A tyrosine flanked by lysines marks this site on the RNA polymerase sigma factor SigS from Bacteroidota, with a largely hydrophobic helix lying alongside. The binder is a helical minibinder of 65 residues. All structures and binding outcomes here are predictions, with no measured affinities behind them.

Target sequence: MHIMESEILLKLSKGDKIAFKLIFDTYYKSLSLFIQKFILNAEQSEDIAQEVFIKIWEKRILFANSCALKAYLYQAAKNRALNVIEHEAVKKRYQDRILHVEKTEDFFYQHFIEQETNRLILQTVDKLPPRAKEVLYLNLEGHKNQEIADQLQISINTVKTHKASAYKFLKENLKDISLLIIAFFIHFNN

Starting design: STEEMLFLAQYALKVLEMPLKEEIESPDSNPEYIEMLREYIEDVKILIAKYKRKLAEEEAERRRQ

The predicted pose of the binder on its target:
Amino acid sequence: MHIMESEILLKLSKGDKIAFKLIFDTYYKSLSLFIQKFILNAEQSEDIAQEVFIKIWEKRILFANSCALKAYLYQAAKNRALNVIEHEAVKKRYQDRILHVEKTEDFFYQHFIEQETNRLILQTVDKLPPRAKEVLYLNLEGHKNQEIADQLQISINTVKTHKASAYKFLKENLKDISLLIIAFFIHFNN
Amino acid sequence: STEEMLFLAQYALKVLEMPLKEEIESPDSNPEYIEMLREYIEDVKILIAKYKRKLAEEEAERRRQ
Repeated sequence: MHIMESEILLKLSKGDKIAFKLIFDTYYKSLSLFIQKFILNAEQSEDIAQEVFIKIWEKRILFANSCALKAYLYQAAKNRALNVIEHEAVKKRYQDRILHVEKTEDFFYQHFIEQETNRLILQTVDKLPPRAKEVLYLNLEGHKNQEIADQLQISINTVKTHKASAYKFLKENLKDISLLIIAFFIHFNN
Repeated sequence: STEEMLFLAQYALKVLEMPLKEEIESPDSNPEYIEMLREYIEDVKILIAKYKRKLAEEEAERRRQ
């Protein structure tokens, strides 16, 4: 798994079309849904997500791991979404909402991207039982509980039990700022 | 900074209240998930108290200088 992931990220940085398609297919939908929390327009959110992937392709960016890739995707998408809202000054209510969320989310995403914090979270996630780890990764990709249940052929109740045990394990093994980061993820991923 | 950490902890407490309410009211409610959320909320409250105390100590030290 990690060896295949590292090979895909390396191929992506070298302009491999197959690697790009795999990364796009894996993250595009979840990224578009994330942007929709700010933009509230499906077509515009899809356009912003596409622009982020085009930039990765053009810049030949090498990511150390999938967590770094995902952090980059979400940070870039959020920055693009906020620029769009700023140019649409007529929607002041949305701008005020985004400004409060942006300050907090920027702080959480920057700390999540920091090498030490990201490494500690990933190392702790790797210690989870395989099923709980699988559920957590699907949730981070934007899948809702029913979608996870369907994909893994388990009940919604079992999905929630796996999420509960994963988040408890993370809380017990991580410190202050990581606890706050995970609280944020719980909120945005339900 | 301590002020920033206090703000983030207070915000985390506020955002955790929504998933807790939604799970309690869900027809598919899961007691283990509810307990996990309540444990997170309590730990965040402890962090808030910690950062408030630290901020007060930093203010007191500044006044002695």

Each variant is made from, and compared with, the current lead, which at first is the starting design. Residues numbered 100 or higher belong to the target.

## Variant 1

Q: What does Glu23Met, in the binder's first helix, do?

A: Predicted binding is greatly reduced. Glu23 lies against target Lys160 and forms a salt bridge with it, whereas the methionine variant cannot be placed reliably on the target. Methionine offers length without charge, so the lost ion pair is the likely cause.

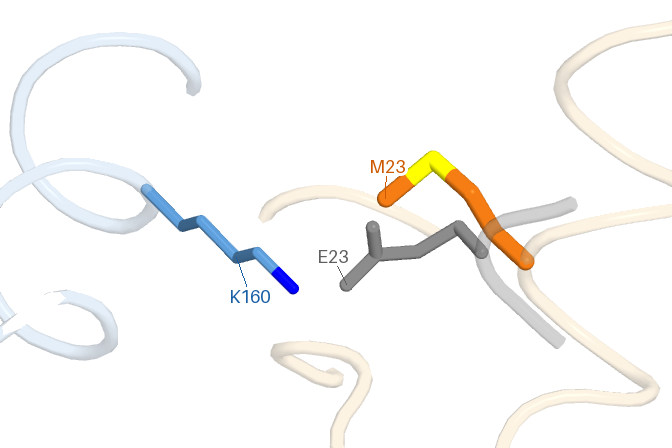
Glu23Met is overlaid on the earlier pose beside target Lys160, with the old side chain gray, the new one orange and the target blue. These views use one predicted model apiece and draw its polar contacts as dashes; the description keeps to bonds found in a majority of the models.

## Variant 2

Q: How does Ala12Gln + Glu23Pro, both in the first helix, fare?

A: Again predicted binding is sharply reduced, and no dependable pose emerges. Ala12 only grazes target Leu180 and Ala183, where a larger, polar glutamine may fit poorly. Proline removes the charge facing Lys160 and may distort the helix. Either substitution could be responsible.

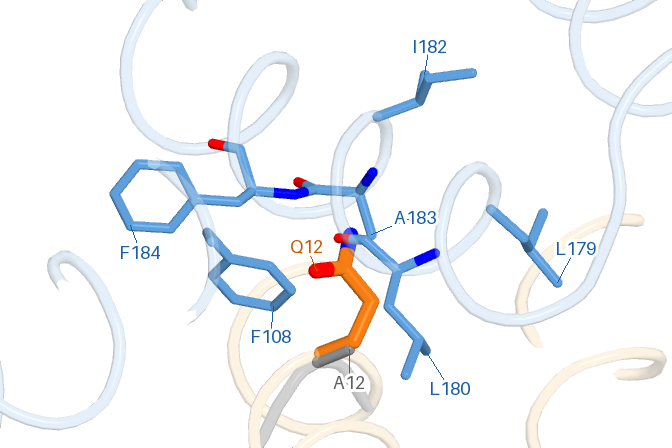
Ala12Gln is overlaid on the earlier pose near target Phe108, Leu180, Ala183 and Phe184.

## Variant 3

Q: What follows from Leu8Ile + Tyr40Leu, one substitution in each helix?

A: The pair reduces predicted binding. Binder position 8 trades target Phe108 for Leu180. Tyr40 hydrogen-bonds to the backbone of target Tyr167 and rests against Tyr167, Lys171, Leu179, Ile182 and Ile186, while leucine keeps only Ile182. Binder Glu35 and Met36 also lose hold of Lys168. Removing the broad ring and its hydroxyl plausibly matters, though the two substitutions are not separated.

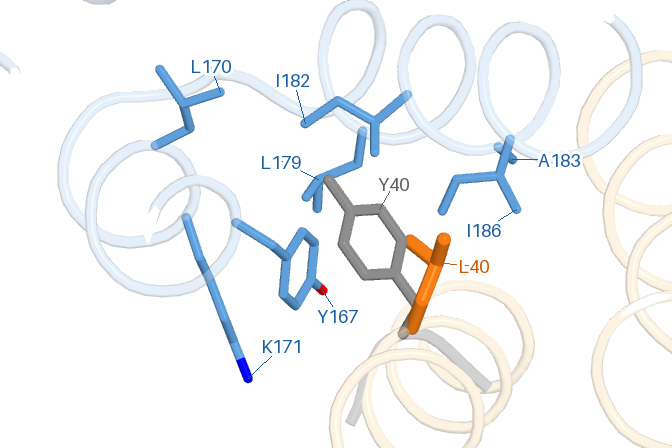
Tyr40Leu is shown among target Tyr167, Lys171, Leu179, Ile182 and Ile186.

## Variant 4

Q: What is the effect of Asn30His, in the loop between the binder's helices?

A: Predicted binding is reduced. Asn30 hydrogen-bonds to the backbone and side chain of target Asn157 and to Thr161, while leaning on Lys160. Histidine keeps most of this and adds packing, but misses the Asn157 side-chain bond, and binder Glu32 loses its bond to Thr161. Precise polar geometry seems to count for more here than extra surface.

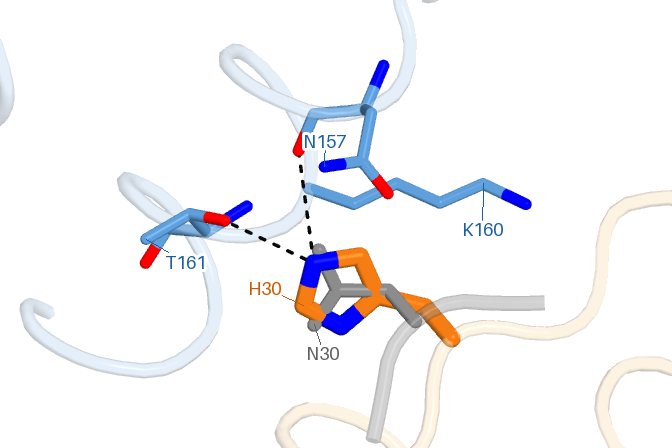
Asn30His appears with target Asn157, Lys160 and Thr161.

## Variant 5

Q: How does the design respond to Tyr33Leu, early in the second helix?

A: It shows a large reduction in predicted binding. Tyr33 covers target Lys163, Ala164 and Tyr167, and with leucine the binder's placement becomes uncertain. A flat ring probably spans the surface around the small alanine better than a shorter, branched chain can.

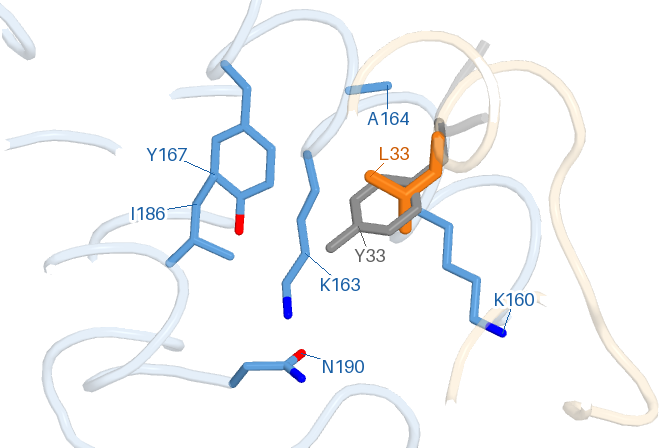
Tyr33Leu is drawn near target Lys163, Ala164 and Tyr167.

## Variant 6

Q: What happens with Leu8Ala + Met18Glu, both in the first helix?

A: Predicted binding is greatly improved, and this variant becomes the current lead. Leu8 touches target Phe108, whereas alanine meets both Phe107 and Phe108. Met18 has no stable partner, and glutamate only brushes target His187.

Elsewhere, binder Tyr11 gains Phe108, Glu39 gains Lys171 and Tyr40 gains Ala183, although Tyr33 leaves Tyr167 and Leu47 leaves Leu179. The smaller side chain may let the helix settle closer to the phenylalanines, but this variant alone cannot divide the credit.

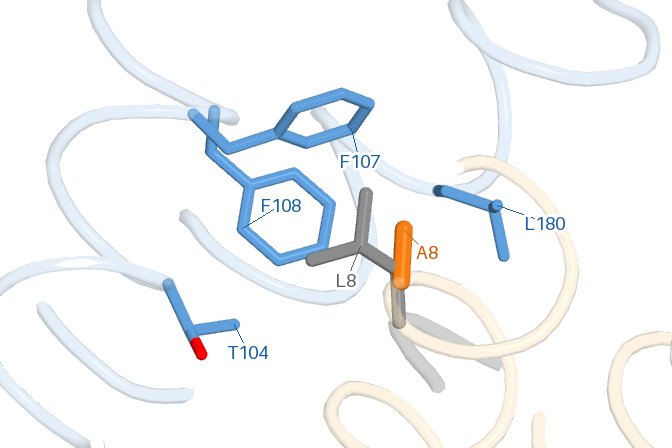
Leu8Ala is shown with target Thr104, Phe107, Phe108 and Leu180.

## Variant 7

Q: What does Lys14Ala, in the first helix, change?

A: It reduces predicted binding. Neither lysine nor alanine makes lasting contact with the target here, so direct contacts do not explain the result. Binder Tyr40 loses a hydrogen bond to the backbone of target Lys171, which may reflect an indirect shift.

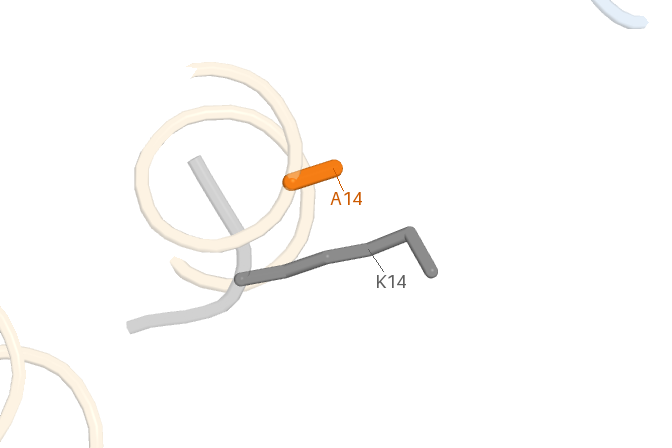
Lys14Ala is shown with no target residue near enough to draw.

## Variant 8

Q: How does Asp43Ser, in the second helix, compare?

A: Predicted binding is improved, so Ser43 joins Ala8 and Glu18 in the current lead. Aspartate both touches target Lys171 and forms a salt bridge with it, and serine keeps only the touch. The contacts do not account for the gain. One possibility is that shielding the carboxylate from water costs more than the ion pair returns.

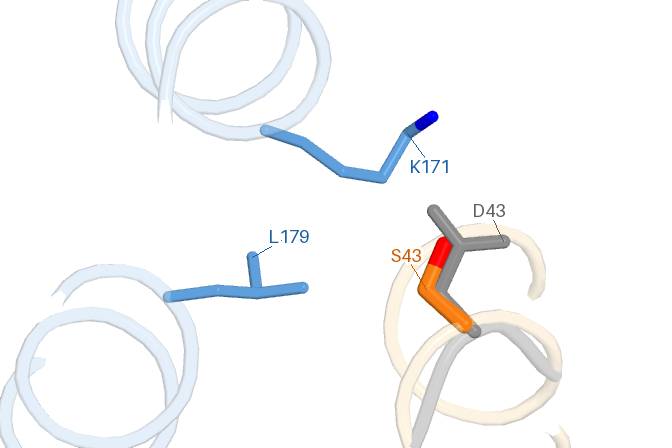
Asp43Ser appears beside target Lys171 and Leu179.

## Variant 9

Q: What comes of Asn30Gln in the binder's loop?

A: Predicted binding is strongly reduced. Glutamine retains the bonds to target Thr161 and the Asn157 backbone but, like histidine, misses the Asn157 side chain. Farther away, binder Glu4 loses Phe107 and Phe7 loses His100 and Thr104, while Val15 gains Phe184. The extra methylene may misalign the loop and shift the whole binder.

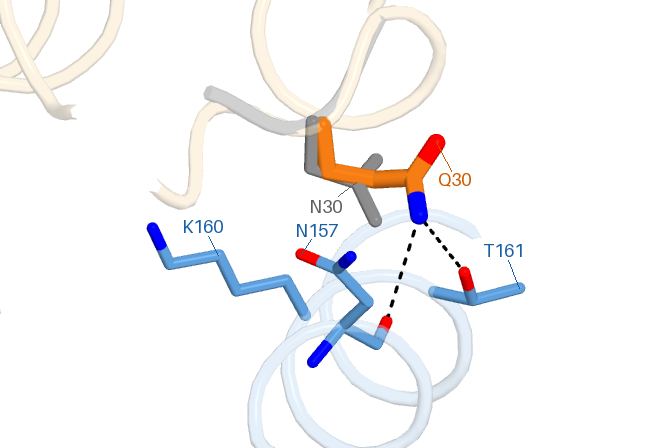
Asn30Gln is drawn with target Asn157, Lys160 and Thr161.

## Variant 10

Q: What if Ala8Leu restores the starting residue in the first helix?

A: The reversal reduces predicted binding. Alanine contacts target Phe107 and Phe108, but leucine reaches only Phe107, and binder Tyr11 loses both its contact with Phe108 and its hydrogen bond to Glu105. This isolates position 8 and supports the idea that a small residue lets its neighbors approach the target. The contribution of Glu18 remains unknown.

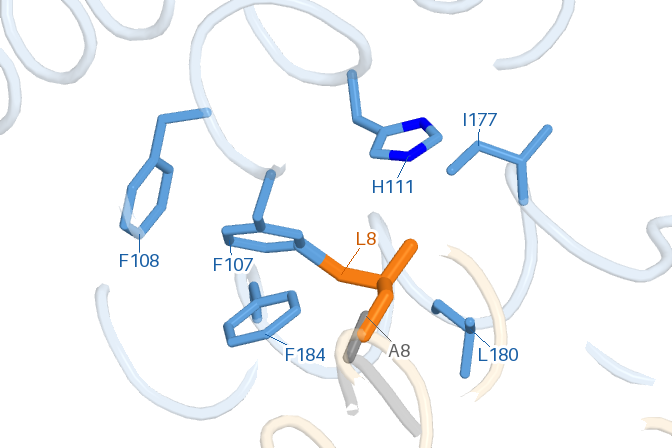
Ala8Leu is shown among target Phe107, Phe108, Leu180 and Phe184.

## Variant 11

Q: What is the result of Glu39Asp, in the second helix?

A: Predicted binding is essentially unchanged, and the current lead keeps glutamate. Glu39 lies against target Lys168 and Lys171 and forms a salt bridge with Lys168, but also sits near the like-charged Glu172. Aspartate retains only the Lys171 contact. Losing an attraction and a repulsion together may roughly cancel out.

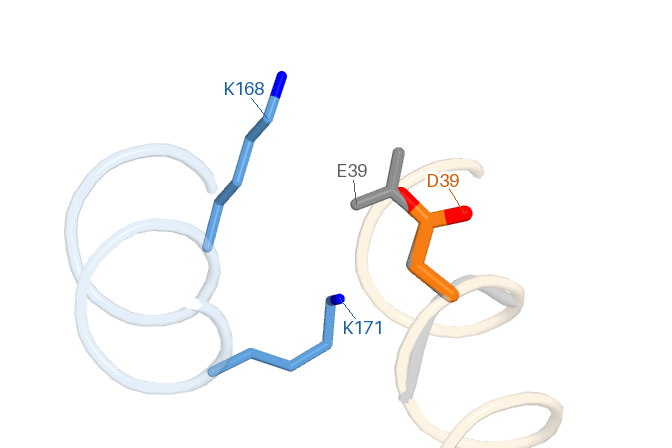
Glu39Asp appears with target Lys168 and Lys171.

## Variant 12

Q: And Glu39Gln, at the same position?

A: Here predicted binding is greatly reduced. Glutamine forms no salt bridge and merely skims target Lys168 and Lys171, and the first helix loses contacts with His100, Thr104 and Phe107. Since aspartate is tolerated without the bridge, negative charge near these lysines probably matters more than one particular pairing.

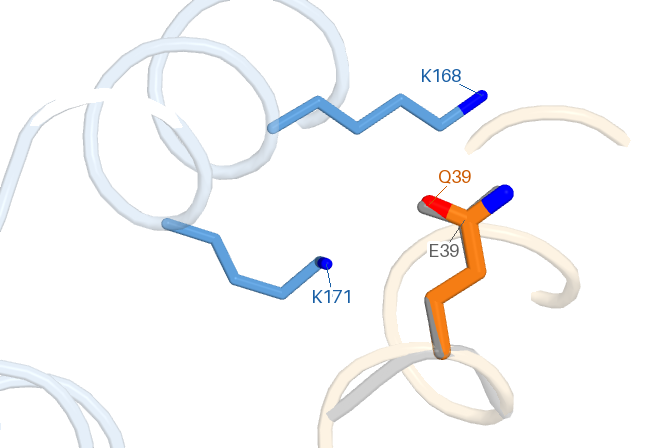
Glu39Gln appears with target Lys168 and Lys171.

## Variant 13

Q: How does Glu32His, near the start of the second helix, turn out?

A: A large reduction in predicted binding follows. Glu32 hydrogen-bonds to target Thr161, whereas histidine makes only glancing contact with Thr161 and Ala164. Binder Ala12 and Val15 gain Phe184, but Glu4 loses Phe107 and Phe7 loses His100 and Thr104. The Thr161 bond may help set the binder's orientation.

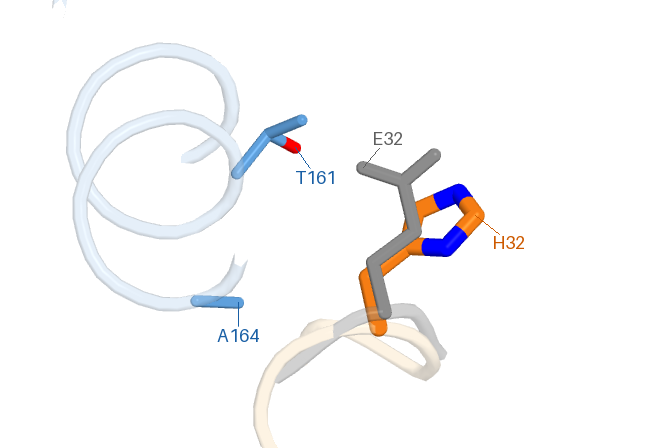
Glu32His is drawn beside target Thr161 and Ala164.

## Variant 14

Q: What does Glu32Asn do in the same place?

A: It too reduces predicted binding greatly. Asparagine scarcely reaches target Thr161 and Ala164, the hydrogen bond disappears, and the distant contacts rearrange as they do with histidine. Polarity alone appears insufficient, which points to glutamate's reach, its charge or both.

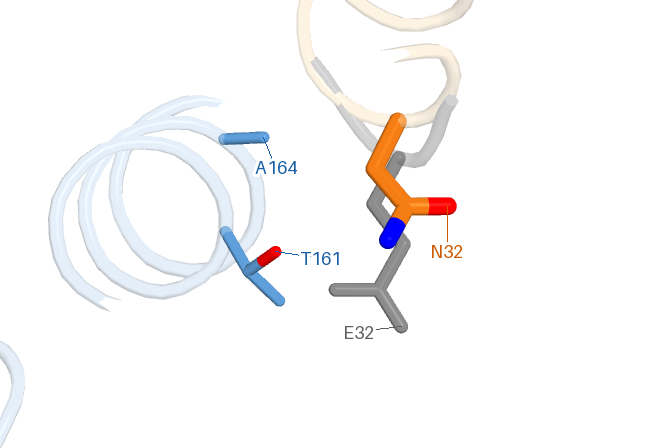
Glu32Asn is drawn beside target Thr161 and Ala164.

## Variant 15

Q: What is the outcome of Glu18Gln + Tyr40Leu, one substitution in each helix?

A: Predicted binding is much reduced. Gln18 gives up glutamate's faint contact with target His187. Leu40 still meets Leu179, Ile182 and Ala183, but loses Ile186 along with the packing and backbone hydrogen bonds at Tyr167 and Lys171. Both variants carrying Tyr40Leu fall behind, which implicates the loss of tyrosine, although neither tests it alone.

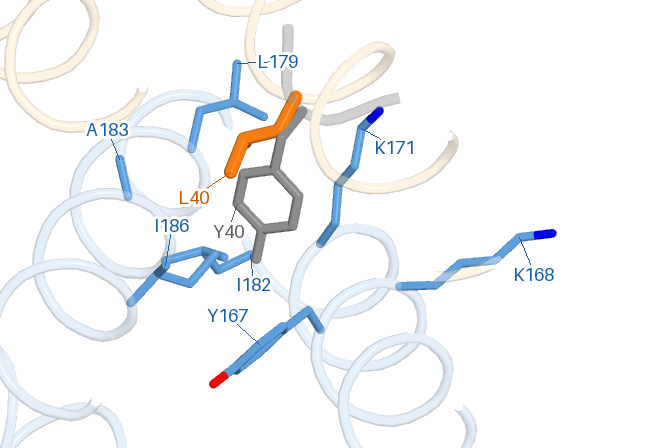
Tyr40Leu is shown among target Tyr167, Lys171, Leu179, Ile182, Ala183 and Ile186.

## Variant 16

Q: How does Asn30Leu + Met36Leu, in the loop and second helix, perform?

A: With this pair, predicted binding is severely reduced and the modelled complex is unreliable. A leucine side chain cannot make the hydrogen bonds that Asn30 forms with target Asn157 and Thr161. Flexible Met36 lies across Ala164, Tyr167 and Lys168, where a branched chain may fit less well. The other Asn30 variants suggest that the loop substitution could suffice, leaving the effect of Met36Leu unresolved.

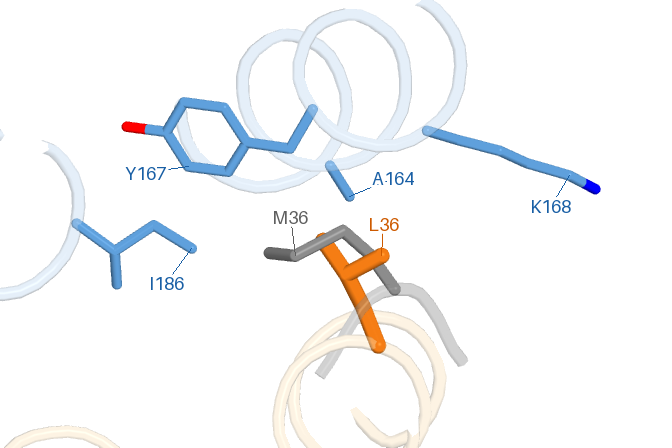
Met36Leu appears with target Ala164, Tyr167, Lys168 and Ile186.

## The resulting design

The best design overall is variant 8, which carries Leu8Ala + Met18Glu + Asp43Ser. Its predicted binding is greatly improved over the start, and its interface is modelled with confidence.

Final sequence: STEEMLFAAQYALKVLEEPLKEEIESPDSNPEYIEMLREYIESVKILIAKYKRKLAEEEAERRRQ

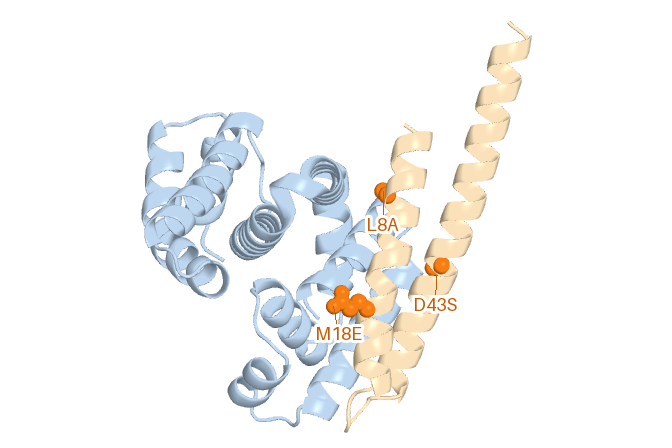
The whole complex shows the target in pale blue and the binder in pale orange, with Leu8Ala, Met18Glu and Asp43Ser as orange spheres.

## What this target wants

Around target Asn157, Lys160 and Thr161, the predictions favor closely matched polar side chains on the binder: Glu23 for the salt bridge, and Asn30 and Glu32 for hydrogen bonds. Near the center they favor an aromatic Tyr33 over Lys163 and Ala164, and probably Tyr40, which links Tyr167 and Lys171 to the hydrophobic helix. Binder Leu16, Met36 and Leu47 add nonpolar packing in the model, though none is tested alone.

Facing target Phe107 and Phe108, binder position 8 does better as alanine than as leucine. Beside Lys168 and Lys171, position 39 favors an acid of either length, while position 43 prefers a small, neutral serine to aspartate.

The predictions argue against removing the charge at binder positions 23, 32 or 39, enlarging Asn30, or exchanging Tyr33, and probably Tyr40, for leucine. They also counsel care with residues such as binder Lys14, which can affect predicted binding without steadily touching the target.